# Antibody side-chain swaps against a HicB-like antitoxin

The target is the HicB-like antitoxin of toxin-antitoxin system domain-containing protein from Candidatus Curtissbacteria, possibly a single domain of it.

Target (residues written without a prefix): MLPKISLKDKYKLPDKLKVLIIKSKSGGLTAKLVDYPGCITHAQSMGELIENLNDAVLTYFEVPRNEAVMADFVYAPTQPTLRLKIKPKEKPNIFVPVFPTYSHA

Starting Fv (heavy chain H:, light chain L:, each numbered sequentially): VH: QVQLQQSGAELVKPGASVKLSCKASGYTSTSYRMNWVRQRPEQGLEWIGWISPASGVTQYNEKFKGKATLTTDTSSSTAYMQLSRLTSEDSAVYFCARSYLLSSFDYWGQGTLVTVSA VL: DIVMTQSPATLSVTPGDRVSLSCRASQSIGSILHWYQQKSHESPRLLIKYVAYHESGIPSRFSGSGSGSDFTLSINSVEPEDVGVYYCQNTVRPPYTFGAGTKLELK

This is the structural model for those sequences.
């Protein structure tokens, strides 16, 4: 039985994330949320970055760990290729929640 | 360094039960689900279920309800799977695998061979 | 249950070949699709998560594409070390089903 209120609604998590991804000189990646200063994470690959970003969002919005593991969605990129911020005006990458029961556009 | 160390091979008789273990290290085990996967000889991968060490909540593939029981001991960072009323169809390699939310299984244990033989 | 259908069952190749492995879901799974490689006598290894994103340490010759219900893993120049079985998996909702696998072997 699915819960009546999704974790996203309970903790008022964003409908979309605007994510700047910066390649560090050491070879790692840093993701920063445009609209949520201080929500920053690091990874060694784009695949790891997606998971670390989801964890950073849940932490930033103070979702308890025992509830976070029950999340019924994951933030995923809207396009197949993520852009690195090379230029000052580079547009952010868009991530949206993907729910297992329903498709989102 | 993330590691999932599984218990050793089991040789058991039909009708018996066996309890397999998966010890996690190198990460905060209460932040992830622990999944169990069966691979029978010359066959593909079958998801059995997962358990959350943080809450004790489990979810099972309906195919394995009544066969598999998942538990954890958070103090030792160890997940367990008990397999009941074993038959020859249960002879397989059993893997534990870590996952975060709806994500992929990023780290796998080495597998435990269970052989059920008369 | 979401059924994951992989084709071909076996793919015989020569090193240097460009190959494509197909995975089709019986229902839309959006981008919640992952690829694994399993070599003989080893545990599965995560290659690509969320259709197209490499796990750490995965060679760039592997790439993934697709969305919804139709997905492809490509190897742009097969190496002998790529021999093994490749599985796709959905994690949209339980059961988290795998495809039956595509065996990649050398001619």
């Amino acid at each position: 039985m699915l819960p009546k209120i999704s974790l996203k609604d309970k903790y008022k998590l964003p409908d979309k994330l605007k994510v700047l991804i910066i390649k560090s000189k050491s070879g790692g990646l840093t993701a920063k949320l445009v609209d949520y200063p201080g929500c920053i994470t690091h990874a060694q690959s784009m695949g790891e970055l997606i998971e670390n970003l989801n964890d950073a969002v849940l932490t930033y919005f103070e979702v308890p760990r025992n509830e976070a593991v029950m999340a019924d969605f994951v933030y995923a990129p809207t396009q197949p290729t993520l852009r690195l911020k090379i230029k000052p005006k580079e547009k952010p990458n868009i991530f949206v929640p993907v729910f297992p029961t329903y498709s989102h556009a | 360094q993330v590691q999932l160390q599984q218990s050793g091979a089991e040789l058991v008789k039909p009708g018996a039960s066996v309890k397999l273990s998966c010890k996690a290290s190198g990460y905060t085990s209460t932040s992830y689900r622990m999944n169990w996967v069966r691979q029978r000889p010359e066959q593909g991968l079958e998801w059995i279920g997962w358990i959350s060490p943080a809450s004790g909540v489990t979810q099972y593939n309906e195919k394995f309800k009544g066969k598999a029981t998942l538990t954890t001991d958070t103090s030792s960072s160890t997940a367990y799977m008990q397999l009941s009323r074993l038959t020859s169809e249960d002879s397989a390699v059993y893997f534990c695998a870590r996952s975060y939310l709806l994500s992929s299984f990023d780290y796998w244990g080495q597998g435990t061979l269970v052989t059920v033989s008369a | 249950d979401i059924v994951m259908t992989q084709s071909p069952a076996t793919l015989s190749v020569t090193p240097g070949d460009r190959v494509s492995l197909s995975c089709r879901a019986s229902q839309s799974i959006g981008s919640i699709l992952h690829w694994y490689q399993q070599k003989s006598h080893e545990s599965p290894r995560l290659l690509i998560k969320y259709v197209a994103y490499h796990e750490s340490g995965i060679p760039s010759r592997f790439s993934g594409s697709g969305s919804g219900s139709d997905f492809t893993l490509s190897i742009n120049s097969v190496e002998p070390e790529d021999v093994g079985v490749y599985y796709c998996q959905n994690t949209v909702r339980p059961p988290y089903t795998f495809g039956a696998g595509t065996k990649l072997e050398l001619k």

Every structure and effect described here comes from computation rather than measurement.

## Trial 1

With the starting design as the reference, what does H:R33Q in CDR-H1 do?

Prediction: The swap is predicted to diminish binding. H:R33 hydrogen-bonds to the backbone of the target's V69, and the shorter, neutral glutamine may not reach it. The variant has no reliable pose, and the reference stands.

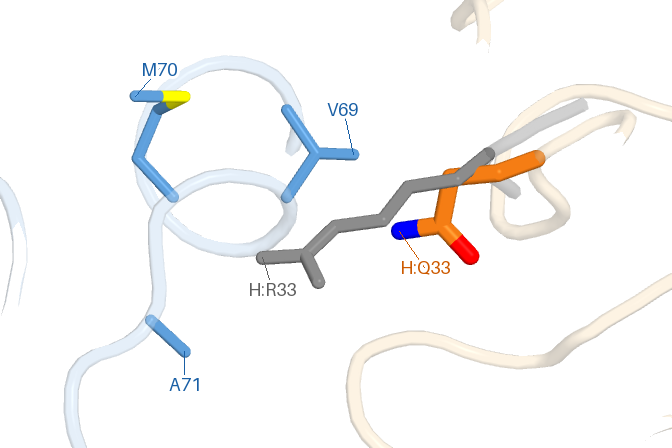
H:R33Q near V69, M70 and A71, with the old side chain gray, the new one orange and target residues blue. Dashes in these pictures mark polar contacts in a single prediction; the text follows the consensus of the predictions, so the two can differ.

## Trial 2

What happens when CDR-H1 takes both H:S31R and H:R33Y?

Prediction: The pair is expected to boost binding and becomes the reference. H:R31 lacks the serine's hydrogen bond to R65 and finds no steady partner. H:Y33 trades arginine's backbone bond to V69 for packing against that residue, and hydrogen-bonds to the side chain and backbone of N66.

As the pose shifts, H:S55 also bonds to N66 and H:W50 meets V69, while H:L101 leaves V69 and A71. Tyrosine's ring and hydroxyl plausibly suit this partly polar helix, though neither swap is tested alone.

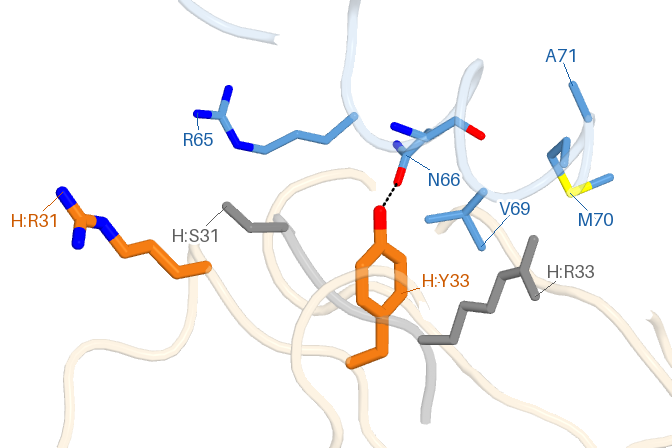
H:R33Y and H:S31R, shown with R65, N66, V69, M70 and A71.

## Trial 3

How does H:W50Y in CDR-H2 fare?

Prediction: Modelled binding diminishes, so tryptophan stays. Its broad ring rests on V69 and M70, a nonpolar patch that the smaller tyrosine may cover less well. The variant's placement is uncertain.

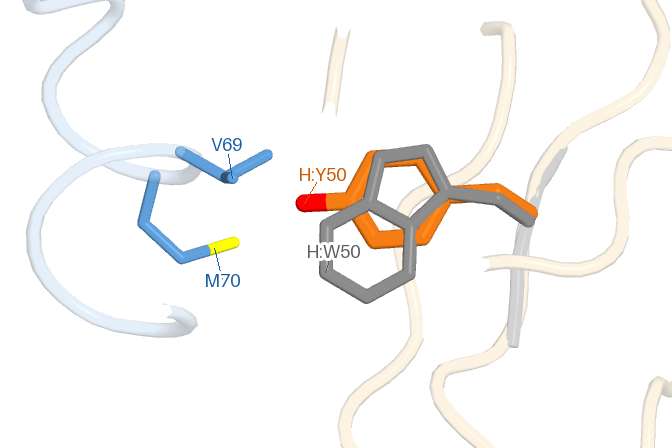
H:W50Y overlaid on the reference pose, beside V69 and M70.

## Trial 4

What follows from H:Y33R together with L:R93N in CDR-L3?

Prediction: Binding is predicted to stay about level, and the reference is unchanged. In a shifted pose, H:R33 bonds to the backbone of V69 and A71 instead of N66, and H:W50 loses its packing. L:N93 gives up arginine's salt bridge to D72, but lies against P100 and T101 and hydrogen-bonds to the latter. Gains and losses may cancel.

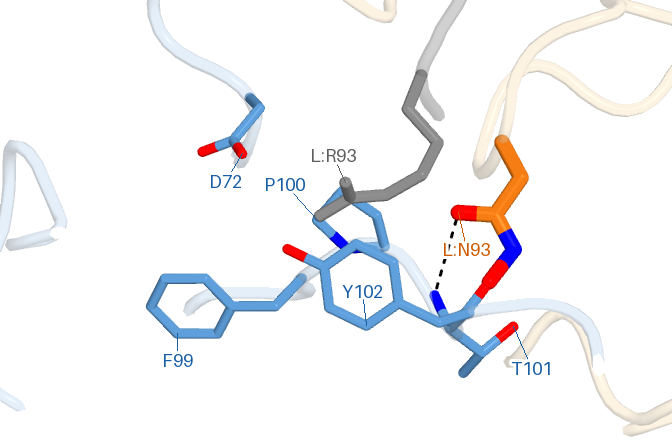
L:R93N with D72, F99, P100, T101 and Y102.

## Trial 5

What is the effect of H:S104G in CDR-H3 with L:Y96R in CDR-L3?

Prediction: Together they are predicted to diminish binding, and neither is kept. H:S104 only grazes E51, as L:Y96 does V69 and D72, and neither replacement holds a steady contact. The pose moves, breaking the bonds from H:Y33 and H:S55 to the N66 side chain. That loss may outweigh new contacts such as H:R31's bond to N52.

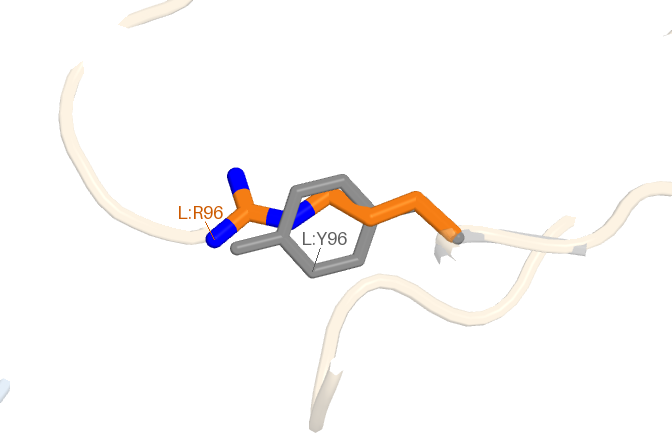
L:Y96R with the old binder overlaid on the new pose, and no target residue near enough to draw.

## Trial 6

What does L:I32F in CDR-L1 do?

Prediction: Computed binding diminishes sharply, so isoleucine remains. It fits against V74 and V98, where phenylalanine would be equally nonpolar but perhaps too bulky. No dependable pose is available to check this.

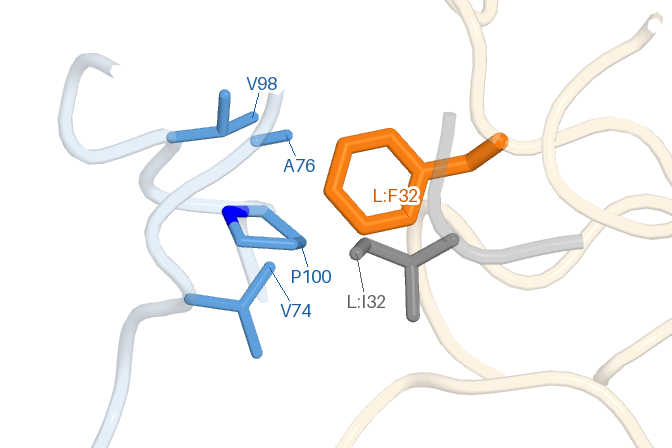
L:I32F among V74, A76, V98 and P100.

## Trial 7

How does H:Y33R fare alongside L:Y96F?

Prediction: This pair is expected to diminish binding and is set aside. It removes the tyrosine that engages N66 and V69, along with the hydroxyl of L:Y96, a residue that just brushes V69 and D72. With two swaps and no trustworthy pose, the cost cannot be assigned to either.

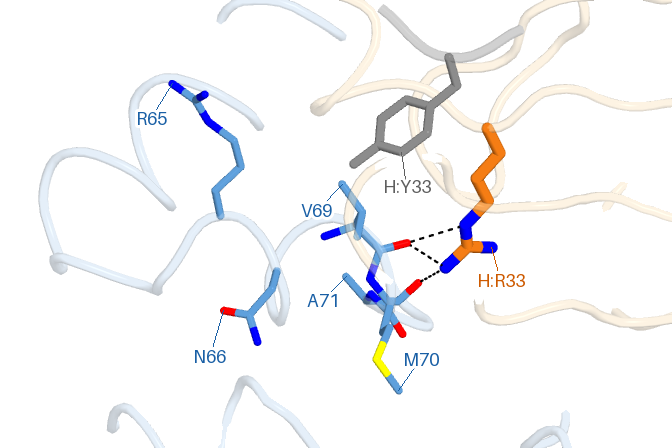
H:Y33R beside R65, N66, V69, M70 and A71.

## Trial 8

What comes of L:S28Y in CDR-L1 combined with L:R93Y?

Prediction: Predicted binding is greatly diminished, and the reference holds. L:S28 scarcely reaches F99, while L:R93 forms a salt bridge with D72. Asparagine also gives up that bridge in trial 4 with no net loss for the pair, so the bulk of the new rings may matter more. The pose is too uncertain to tell.

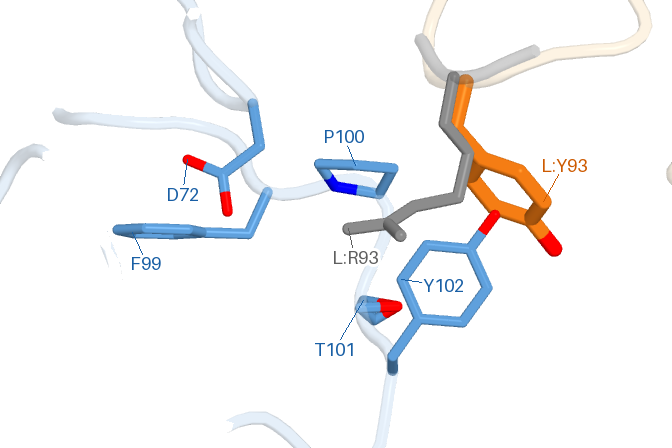
L:R93Y with D72, F99, P100, T101 and Y102.

## Trial 9

What does L:Y50K in CDR-L2 do?

Prediction: The swap is predicted to diminish binding severely and is dropped. L:Y50 lies against I50 and E51 on a target helix. Lysine could in principle pair with the glutamate, but no reliable pose emerges, suggesting that the ring's flat surface is worth more than a charge.

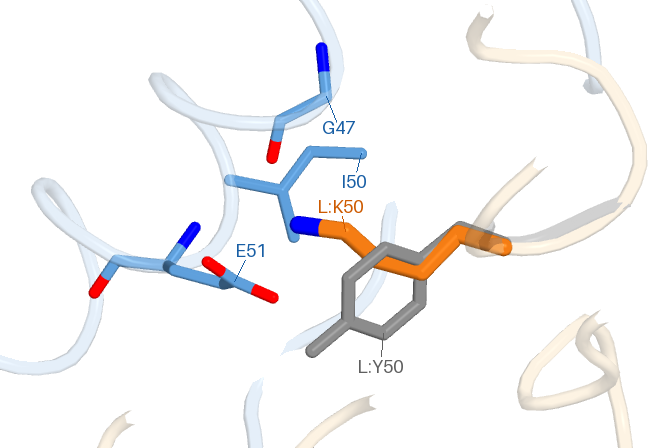
L:Y50K overlaid on the reference pose, near G47, I50 and E51.

## Trial 10

What happens with H:L102G in CDR-H3 plus L:Y50L?

Prediction: Expected binding diminishes steeply, and neither swap is retained. Glycine removes the side chain touching V69, D72, F73 and V74, and makes the loop more flexible. Leucine replaces the ring on I50 and E51. Either could be responsible, and the variant cannot be placed with confidence.

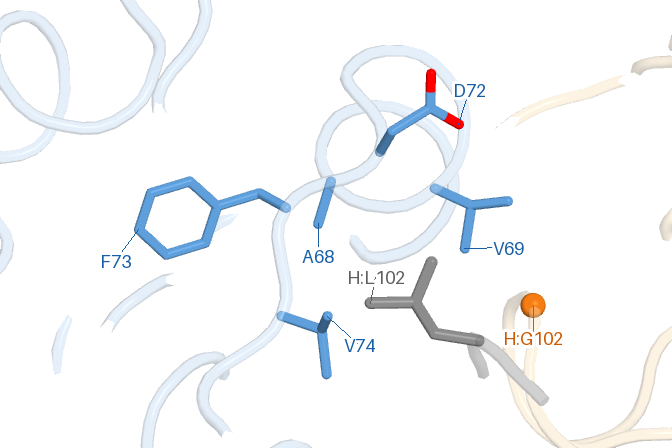
H:L102G overlaid on the reference pose, with A68, V69, D72, F73 and V74.

## Trial 11

What results from H:Y100F in CDR-H3 with L:G30D in CDR-L1?

Prediction: The two are predicted to boost binding, giving a new reference. H:F100 keeps tyrosine's packing on E51 and D55 without its hydrogen bond to D55, so that bond appears dispensable. L:D30 touches V98, where glycine had no steady contact. Meanwhile H:L102 exchanges V69 and F73 for E51 and N54, its backbone bonding to E51. The credit cannot be divided between the swaps.

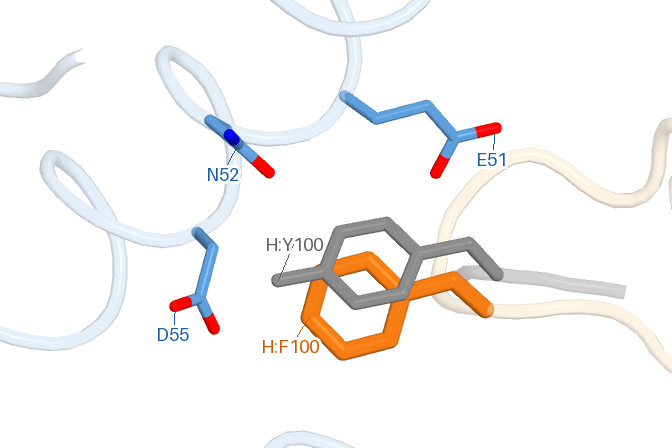
H:Y100F beside E51, N52 and D55.

## Trial 12

How does H:V57A in CDR-H2 fare?

Prediction: Modelled binding diminishes drastically, with no dependable pose, so valine stays. H:V57 makes only glancing contact with N66, which does not explain so large an effect. Its branched side chain may help shape the loop.

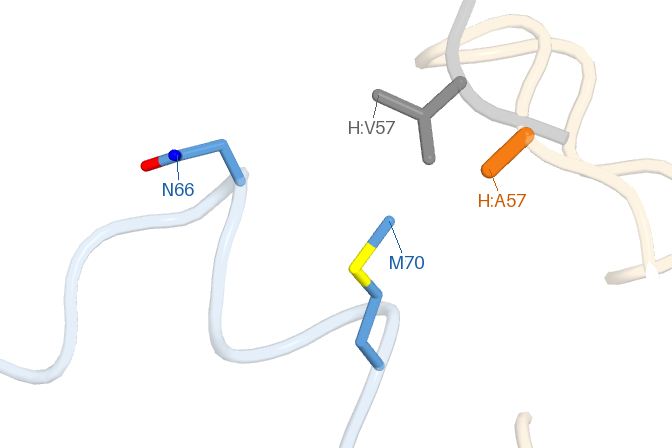
H:V57A near N66 and M70.

## Trial 13

What does L:Y53R in CDR-L2 do?

Prediction: A large drop in binding is predicted, and the reference is unchanged. L:Y53 nestles among M46, I50, P77 and L82 and hydrogen-bonds to the backbone of Q79 and P80. A charged, flexible arginine probably suits these nonpolar surroundings poorly, though its pose is unresolved.

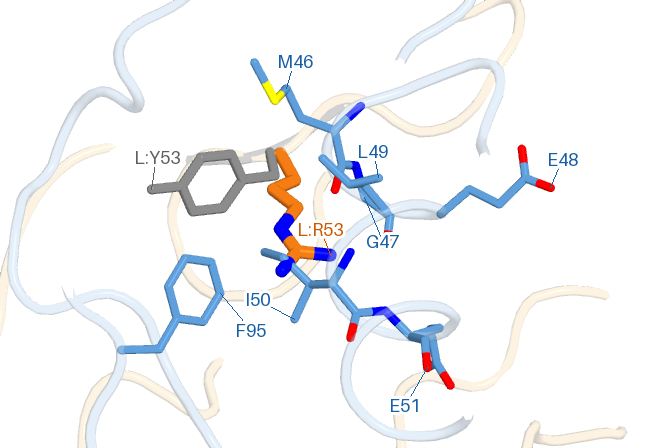
L:Y53R overlaid on the reference pose, with M46, G47, E48, L49, I50, E51 and F95.

## Trial 14

What does L:Y53F do at the same site?

Prediction: Phenylalanine is expected to boost binding and joins the reference. It keeps the packing on M46, I50, P77 and L82 while losing the backbone hydrogen bonds. Taken with the arginine result, this suggests that the site favors a nonpolar ring, and that the hydroxyl's bonds may not repay the cost of shedding its water.

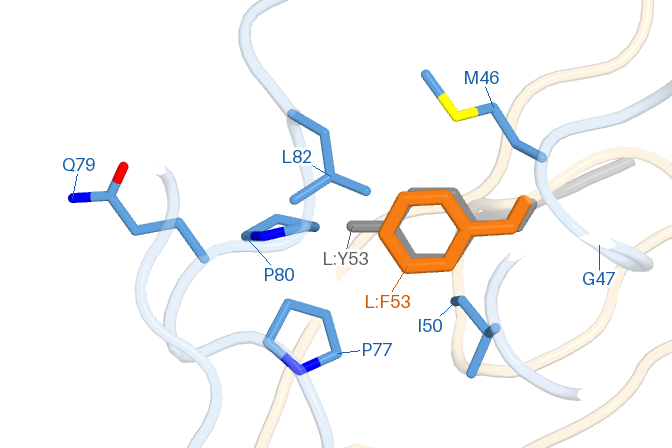
L:Y53F among M46, G47, I50, P77, Q79, P80 and L82.

## Trial 15

What is the effect of L:P94N in CDR-L3?

Prediction: Computed binding gets a boost, and the swap is carried forward. Proline and asparagine both merely skim D72, so the contacts offer no explanation. Removing proline's backbone constraint may let the loop settle differently.

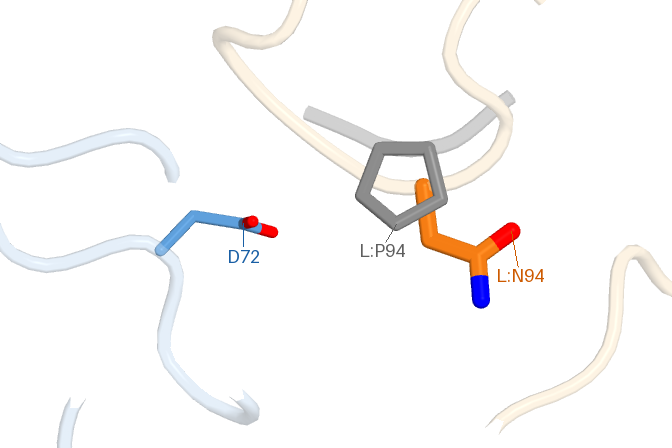
L:P94N near D72.

## Trial 16

What happens when H:L102N accompanies L:Y96R?

Prediction: The combination is predicted to boost binding and becomes the reference. H:N102 replaces leucine's contacts with I50, E51, N54 and V74 with a hydrogen bond to the backbone of F73. L:Y96, which by now hydrogen-bonds to D72, gives way to an arginine that forms a salt bridge there. Elsewhere, H:S103 bonds to E51 and H:L101 regains V69, while L:F53 loses P77.

The same arginine has no steady partner in trial 5, so its role seems to depend on its surroundings. Neither swap is isolated here.

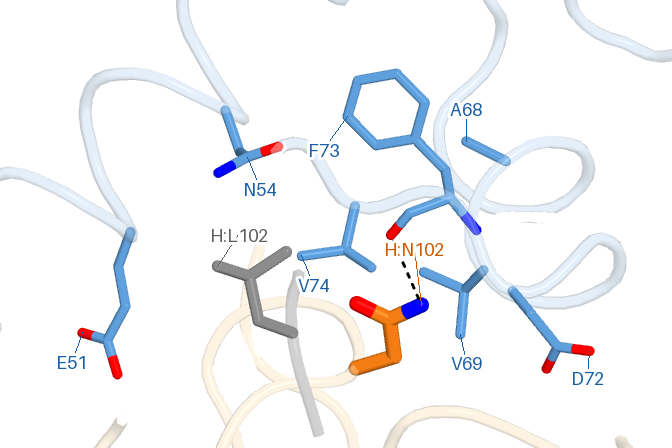
H:L102N with E51, N54, A68, V69, D72, F73 and V74.

## The final design

The trial 16 design is the best overall, with a confidently modelled interface and predicted binding far above the start. It carries H:S31R, H:R33Y, H:Y100F, H:L102N, L:G30D, L:Y53F, L:P94N and L:Y96R.

Final sequence: VH: QVQLQQSGAELVKPGASVKLSCKASGYTSTRYYMNWVRQRPEQGLEWIGWISPASGVTQYNEKFKGKATLTTDTSSSTAYMQLSRLTSEDSAVYFCARSFLNSSFDYWGQGTLVTVSA VL: DIVMTQSPATLSVTPGDRVSLSCRASQSIDSILHWYQQKSHESPRLLIKYVAFHESGIPSRFSGSGSGSDFTLSINSVEPEDVGVYYCQNTVRNPRTFGAGTKLELK

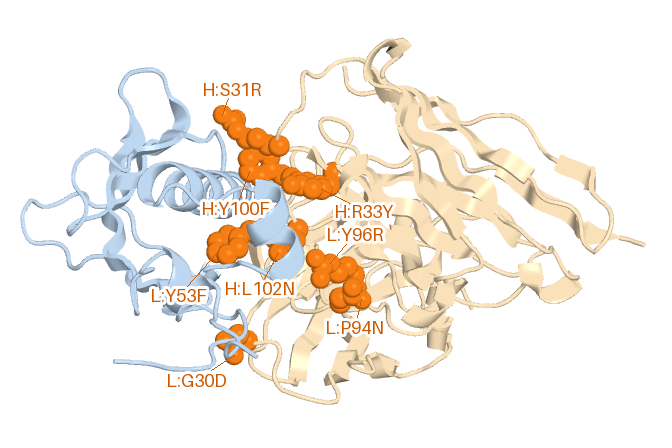
The whole final complex, with the target pale blue, the binder pale orange and side chains that differ from the start as orange spheres.

## What this target wants

The predictions favor nonpolar side chains of the right shape at several sites: L:F53 against M46, I50 and L82, the L:Y50 ring on I50, H:W50 over V69 and M70, and the compact L:I32 against V74 and V98. They also favor keeping H:V57 beside N66 and using asparagine at L:94, for less clear reasons.

Around these, the favored design pairs L:K49 with E51, H:R31 with D55 and L:R96 with D72. H:Y33 and H:S55 hydrogen-bond to N66, H:N102 bonds to the F73 backbone, and H:F100 lies on E51 and D55. Support for these comes from combined swaps or modelled contacts, so their individual value is less certain.

The predictions argue against positive charge at L:50 or L:53, a bulky ring at L:32, smaller side chains at H:50 or H:57, and glutamine at H:33. Tyrosines placed together at L:28 and L:93 are also disfavored, as is H:G102 combined with L:L50.